# Reading a nanobody interface through its substitutions

The target is [ribosomal protein bS18]-alanine N-acetyltransferase from Latilactobacillus.

Target sequence: MIDDQPFYLARASQSDIPALIDIERSVYGGKTPWDRWAFASELSKRRTSIYLVLCQGSEVVAFVGAWFSTNEAHIANIAVRPSFQKRGIGHFLVHEVVALARDYPSQKITLEVRTGNTGAQSVYRRMGFKVVKTRRNYYVQEKEDAFSMCRILSQ

Starting nanobody, numbered sequentially along the chain: EVQLLESGGGLVQPGGSLRLSCAASGFTVSSYAMSWVRQAPGKGPEWVSGINPSIGIKYYARSVKGRFTISRDNSKNTLYLQMNSLRAEDTAVYYCARSRGSTLADFLKLPFDYRGQGTLVTVSS

Computed backbone of the complex, before any changes:
Amino acid sequence: MIDDQPFYLARASQSDIPALIDIERSVYGGKTPWDRWAFASELSKRRTSIYLVLCQGSEVVAFVGAWFSTNEAHIANIAVRPSFQKRGIGHFLVHEVVALARDYPSQKITLEVRTGNTGAQSVYRRMGFKVVKTRRNYYVQEKEDAFSMCRILSQ
Amino acid sequence: EVQLLESGGGLVQPGGSLRLSCAASGFTVSSYAMSWVRQAPGKGPEWVSGINPSIGIKYYARSVKGRFTISRDNSKNTLYLQMNSLRAEDTAVYYCARSRGSTLADFLKLPFDYRGQGTLVTVSS
Repeated sequence: MIDDQPFYLARASQSDIPALIDIERSVYGGKTPWDRWAFASELSKRRTSIYLVLCQGSEVVAFVGAWFSTNEAHIANIAVRPSFQKRGIGHFLVHEVVALARDYPSQKITLEVRTGNTGAQSVYRRMGFKVVKTRRNYYVQEKEDAFSMCRILSQ
Repeated sequence: EVQLLESGGGLVQPGGSLRLSCAASGFTVSSYAMSWVRQAPGKGPEWVSGINPSIGIKYYARSVKGRFTISRDNSKNTLYLQMNSLRAEDTAVYYCARSRGSTLADFLKLPFDYRGQGTLVTVSS
């Protein structure tokens, strides 16, 4: 049963990197904001970071990566394969990371989102994130600004 | 009264397979987060796999990813763990548990309301 297989979530390993790059290509029009060395570096930081993959069968369909400190948890990278978008997967992955951040514990959780990505911004606002800063020309190749968004966790 | 009864353990060679079952009564399995937890001789408990309520997103510890599959059969109110490519390191008493939360963070804290008596899996050549 293709499309009817249940999803599973697991920690990413180095062997998942080709799939993560493939997802980035599918989301960003063939470009990969993170190369294999960036992913390899992040996955090696097991103490203060975590990468999660969401899979259906053998296919990695989405991922999220975050790093943690007592002051701040930060979602460094999140992507959902286009054919799986608009099914609540982004919300699910952020929810999982928020729970990890509360357990660390972190005082707040942050992310950056393209100012043109109003769909993702809406999801983050419903999850309690608020825009705290505009970062000009943050996405240098696209010449696009980012919103830095923050949710307080220390209550 | 909530009860969980594990079965299907036994002696198996490395590379072999076993299927564990957990018959539940007193609650509906699909309405709760459920886990398999194992405890090897002389070690503390280790979370193995979980499944969230309703839609059934599955969760796996890194050590068992790709080898173990959690599932449930709602008509029998039963949780399963299919274990393939077994290794000596998988030797443990396996417990079925009803978890108090359904995120990965929750599963890793081993927060169960109820657990069964366990079933022994021995992987030995």

All structures and binding effects described here are computed predictions, and none is an experimental measurement.

## 1. What does A105F do in CDR3?

Predicted affinity decreases sharply. In the starting design, the binder's A105 rests its methyl group against A99 and L100 on a target helix. With phenylalanine there, the nanobody has no reliably modelled position on the target. The likely reason is that the ring needs more room than this close approach allows.

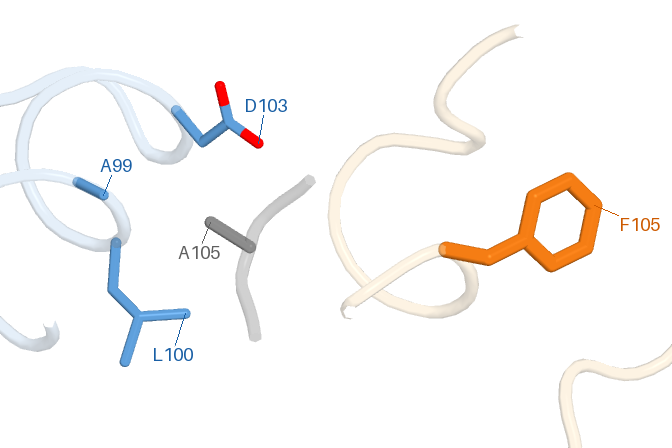
A105F laid onto the earlier design's pose, with the old side chain in gray, the new one in orange and target residues A99, L100 and D103 in blue. Throughout, dashed lines are the polar contacts of just the one model drawn; only those that persist from model to model count as bonds in the text.

## 2. How does A105N fare at the same position?

This variant is also a far poorer predicted binder than the start, and its placement is again uncertain. Asparagine is smaller than phenylalanine but still larger than alanine, and it would bring a polar amide to the target's nonpolar A99 and L100. Both size and polarity may count against it.

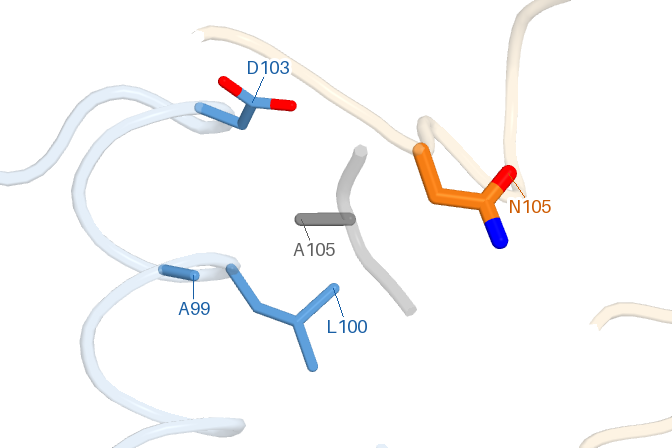
A105N laid onto the earlier design's pose, beside target residues A99, L100 and D103.

## 3. What happens nearby with T103H?

T103H brings a large decrease in predicted affinity. The binder's T103 lies against E96 and A99 on the same target helix, whereas the histidine variant yields no dependable complex. An imidazole ring may be too bulky for the space that the compact threonine occupies.

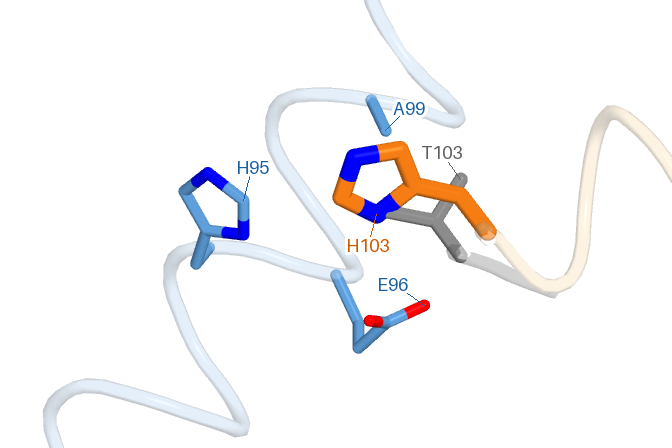
T103H with target residues H95, E96 and A99.

## 4. How does CDR2 respond to Y59W?

The result is a much poorer predicted binder, so the starting design remains the current lead. The binder's Y59 touches the target's L9 and E96 and forms a hydrogen bond to E96, linking a strand and a helix. The tryptophan variant cannot be placed with confidence. Its side chain is still aromatic, but it is wider and lacks the hydroxyl, which probably spoils that arrangement.

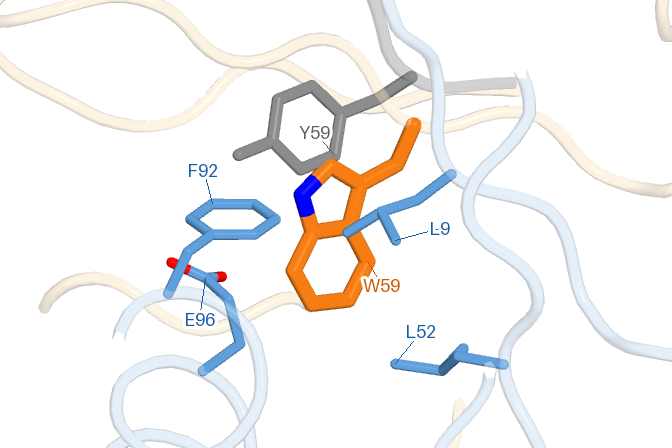
Y59W with target residues L9, L52, F92 and E96.

## 5. What is the effect of K58I?

Predicted affinity increases, and the K58I variant becomes the current lead. Lysine and isoleucine both lie against the target's P6 and Y8, and both form backbone hydrogen bonds with its F7 and L9, as neighbouring strands do in a sheet. Elsewhere, the binder's T103 loses contact with target E96.

These contacts do not explain the gain. Isoleucine is branched at its beta carbon and tends to favor strand geometry, which might help in this particular background.

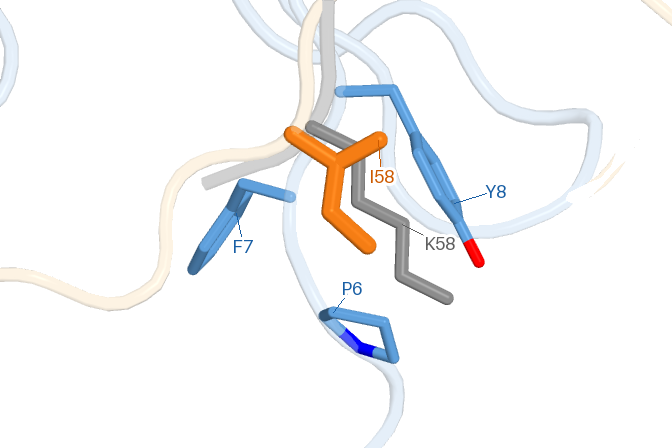
K58I with target residues P6, F7 and Y8.

## 6. What does Y59W do with I58 beside it?

Compared with the new lead, predicted affinity decreases steeply. Tyrosine's contacts with the target's L9 and E96 again give way to an uncertain complex. Seeing the same result beside either lysine or isoleucine suggests that the trouble lies with tryptophan itself.

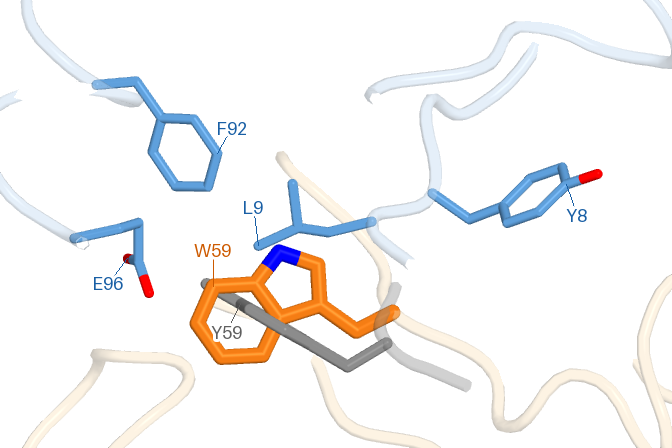
Y59W with target residues Y8, L9, F92 and E96.

## 7. What comes of L104H in CDR3?

L104H makes a far poorer predicted binder. The binder's L104 reaches L52 on a target strand while its backbone forms a hydrogen bond to target E96. No convincing binding arrangement emerges with histidine. Since it has the same backbone groups, the more probable cause is the exchange of a hydrophobic side chain for a polar ring.

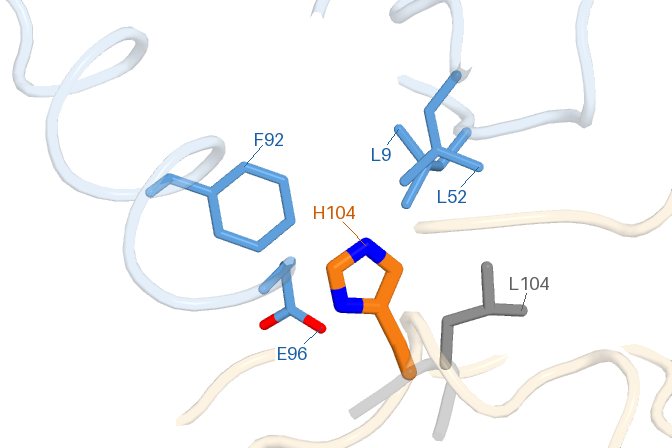
L104H with target residues L9, L52, F92 and E96.

## 8. How does Y59L compare with the current lead?

It is a poorer predicted binder, and the nanobody settles in a different pose. L59 touches the target's F92, replacing tyrosine's contacts with L9 and E96, and the hydrogen bond to E96 is gone. Hydrophobic character alone seems insufficient to do tyrosine's job.

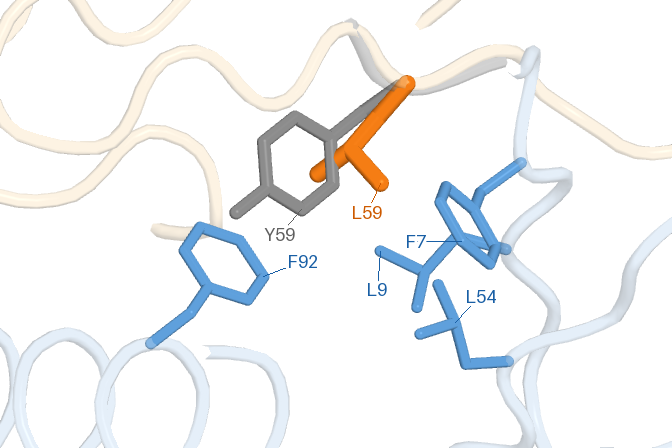
Y59L, with the old binder laid onto the new pose, near target residues F7, L9, L54 and F92.

## 9. What follows from I58P?

Predicted affinity decreases greatly. The binder's I58 sits against the target's P6 and Y8 and pairs its backbone with F7 and L9, but the proline variant has no trustworthy placement. Proline lacks a backbone amide hydrogen and restricts the chain's shape, so it probably disrupts the strand pairing.

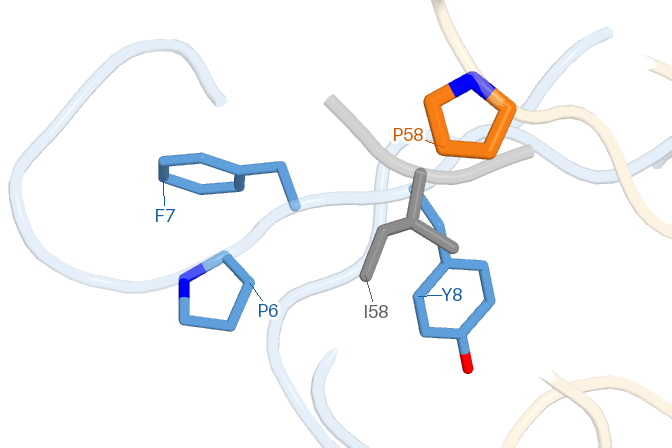
I58P with target residues P6, F7 and Y8.

## 10. Where does A105V rank?

The variant is a much poorer predicted binder than the current lead. Valine keeps alanine's contacts with the target's A99 and L100 and also reaches D103, so touching more of the target is no guarantee of a better fit. Phenylalanine, asparagine and valine differ in chemistry but are all larger than alanine, which points to limited space.

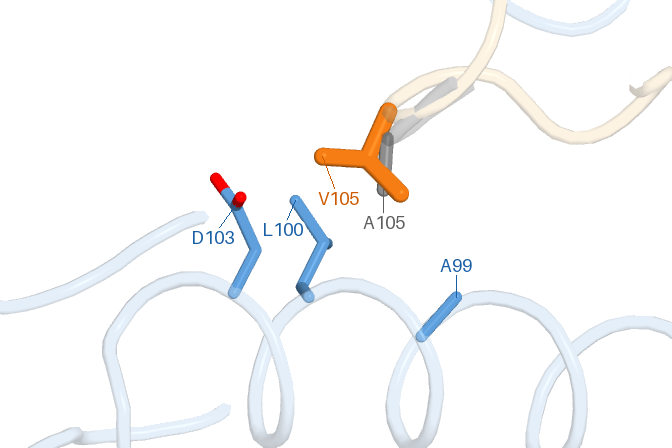
A105V with target residues A99, L100 and D103.

## 11. What does I57V change in CDR2?

Although the substitution removes just one carbon, predicted affinity decreases sharply. The binder's I57 leans on target F92, while V57 touches F7, L54 and F92, and the binder's T103 regains its contact with target E96. The contacts offer no clear explanation for the loss, but they show that a conservative substitution can alter the modelled fit beyond its own position.

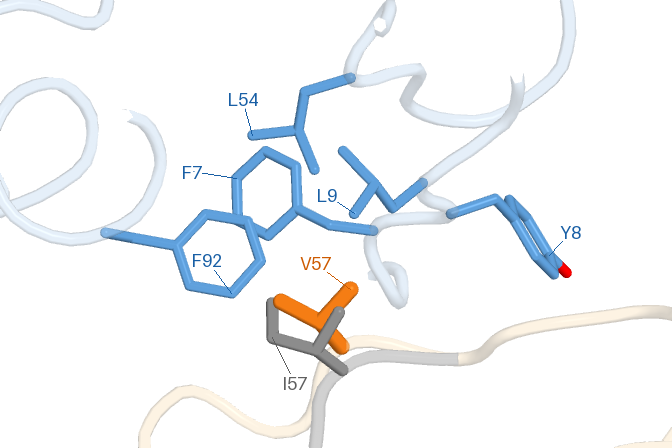
I57V with target residues F7, Y8, L9, L54 and F92.

## 12. How does Y59M perform?

Y59M gives a far poorer predicted binder, with no well-defined position on the target. Methionine is long, flexible and nonpolar, and could in principle reach the target's L9. It supplies neither tyrosine's flat ring nor a hydroxyl for target E96, and either absence may matter.

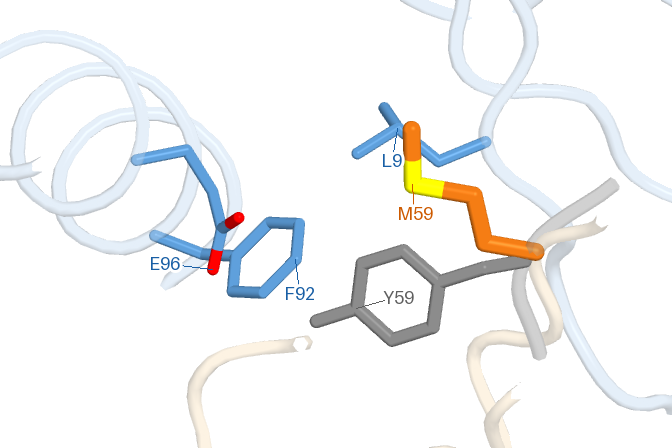
Y59M with target residues L9, F92 and E96.

## 13. And what about Y59A?

Here too predicted affinity decreases by a wide margin, and the complex is uncertain. Alanine removes most of the side chain that meets the target's L9 and E96. With tryptophan, leucine, methionine and alanine all falling short, the site appears to prefer tyrosine's particular combination of shape and hydrogen bonding.

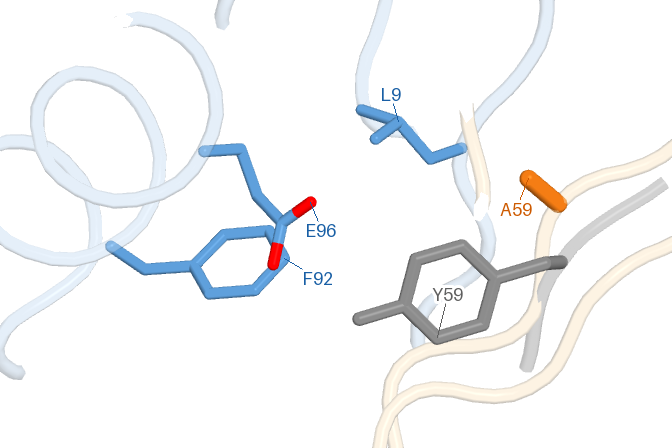
Y59A with target residues L9, F92 and E96.

## 14. What does I55G do to the design?

This variant is a better predicted binder and becomes the current lead, now carrying I55G+K58I. The binder's I55 rests against target F92, whereas G55 only grazes P6. New hydrogen bonds appear elsewhere: the backbone of binder G56 pairs with that of target F7, and binder R62 bonds to the backbone of target A12.

Glycine's small size and flexibility may let the loop settle along the target strand, extending the pairing enough to outweigh the lost hydrophobic contact.

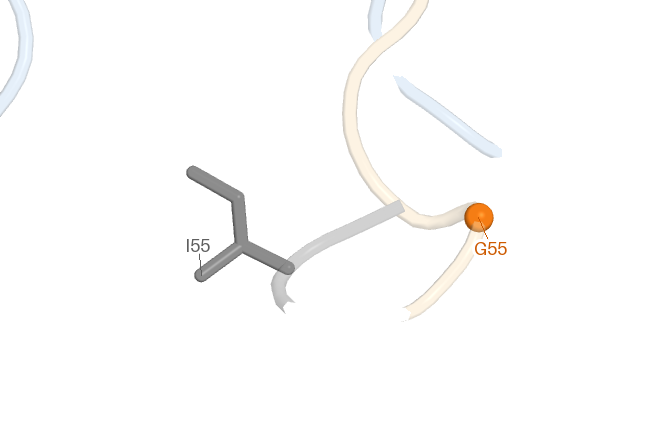
I55G, with the old binder laid onto the new pose and no target residue close enough to be drawn.

## 15. How does I57G play out two residues along?

Predicted affinity decreases heavily. Glycine removes the side chain with which the binder's I57 meets target F92, and the nanobody can no longer be positioned reliably. Together with I57V, this suggests that position 57 benefits from isoleucine's full hydrophobic bulk, even though position 55 does better without it.

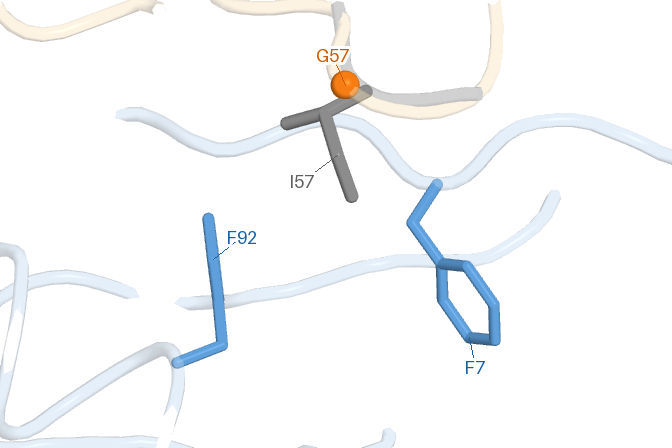
I57G laid onto the earlier design's pose, beside target residues F7 and F92.

## 16. What is the effect of P111D in CDR3?

Predicted affinity increases, and P111D joins I55G+K58I in the current lead. Neither proline nor aspartate makes a lasting contact with the target, so the interface does not explain the result. Releasing proline's backbone constraint or adding a negative charge could influence how CDR3 sits, though both ideas are conjecture.

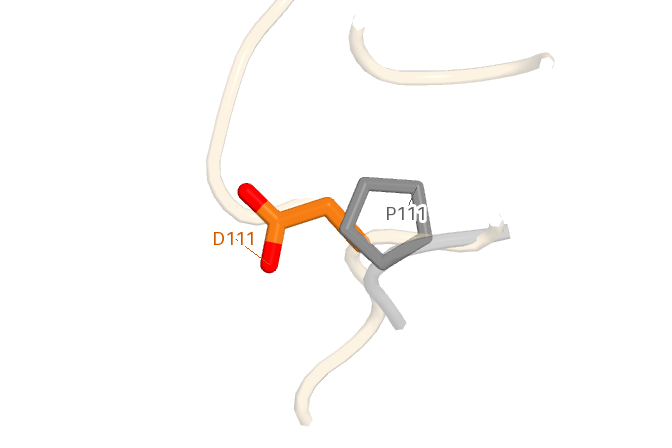
P111D, with no target residue close enough to be drawn.

## 17. What happens when I58K restores the starting residue?

Predicted affinity is essentially unchanged, and the current lead keeps I58. Either residue contacts the target's P6 and Y8 and maintains the backbone bonds to F7 and L9. Isoleucine's earlier advantage therefore seems to depend on context, perhaps mattering less once I55G and P111D are present.

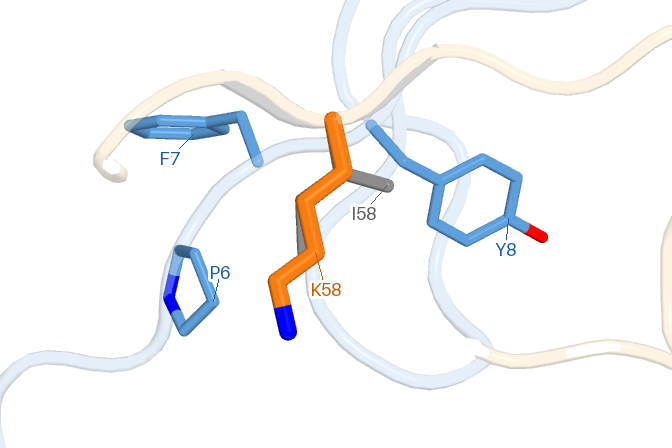
I58K with target residues P6, F7 and Y8.

## 18. How does G56W affect CDR2?

The variant is about as good a predicted binder as the current lead, which retains G56. Tryptophan preserves glycine's backbone hydrogen bond to target F7 and adds no steady contact of its own. This position appears to work through its main chain, with room for a large side chain but no evident reward for one.

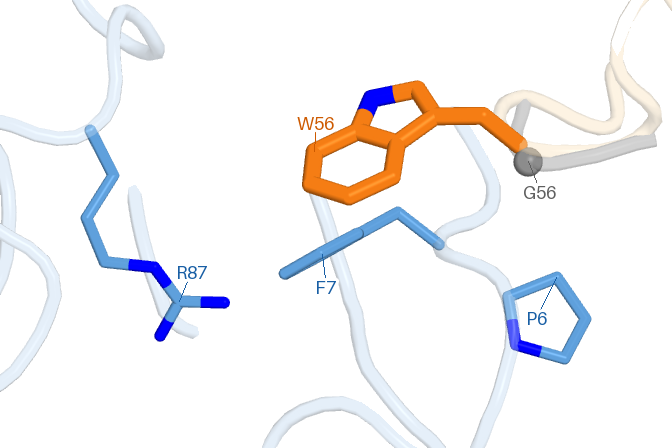
G56W with target residues P6, F7 and R87.

## The best design and what the target asks of a binder

The best design of the series carries I55G+K58I+P111D. It is a far better predicted binder than the start, and its interface is modelled with confidence.

Final sequence: EVQLLESGGGLVQPGGSLRLSCAASGFTVSSYAMSWVRQAPGKGPEWVSGINPSGGIIYYARSVKGRFTISRDNSKNTLYLQMNSLRAEDTAVYYCARSRGSTLADFLKLDFDYRGQGTLVTVSS

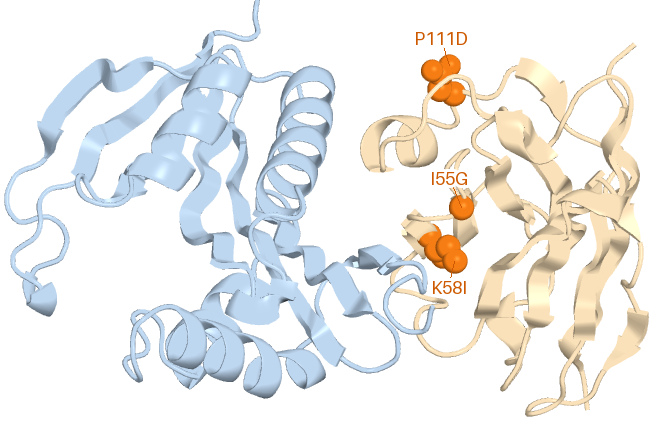
The whole final complex, with the target in pale blue, the binder in pale orange and the side chains that differ from the start as orange spheres.

The predictions favor a binder that pairs its backbone with the target strand running from F7 to L9. Binder positions 56, 58 and 60 supply these hydrogen bonds, with some freedom in their side chains: glycine or tryptophan serves at 56, and isoleucine or lysine at 58 in the final background. Glycine is preferred to isoleucine at 55, possibly because it helps this pairing extend.

The preferences are stricter where side chains meet the target helix and the strands beside it. The models favor isoleucine at 57 against the target's F7 and F92, and tyrosine at 59 for its L9 and E96. In CDR3, they favor a compact threonine at 103 beside target A99, a hydrophobic leucine at 104 on target L52, and a small alanine at 105 against target A99 and L100. Aspartate is preferred to proline at 111 without steadily touching the target. Salt bridges from binder K65 to target D16 and from binder K109 to target D103 flank the interface, although no variant tests them.

By these predictions, the things to avoid are proline at 58, a shorter side chain at 57, replacement of the tyrosine at 59, histidine at 103 or 104, and added bulk at 105.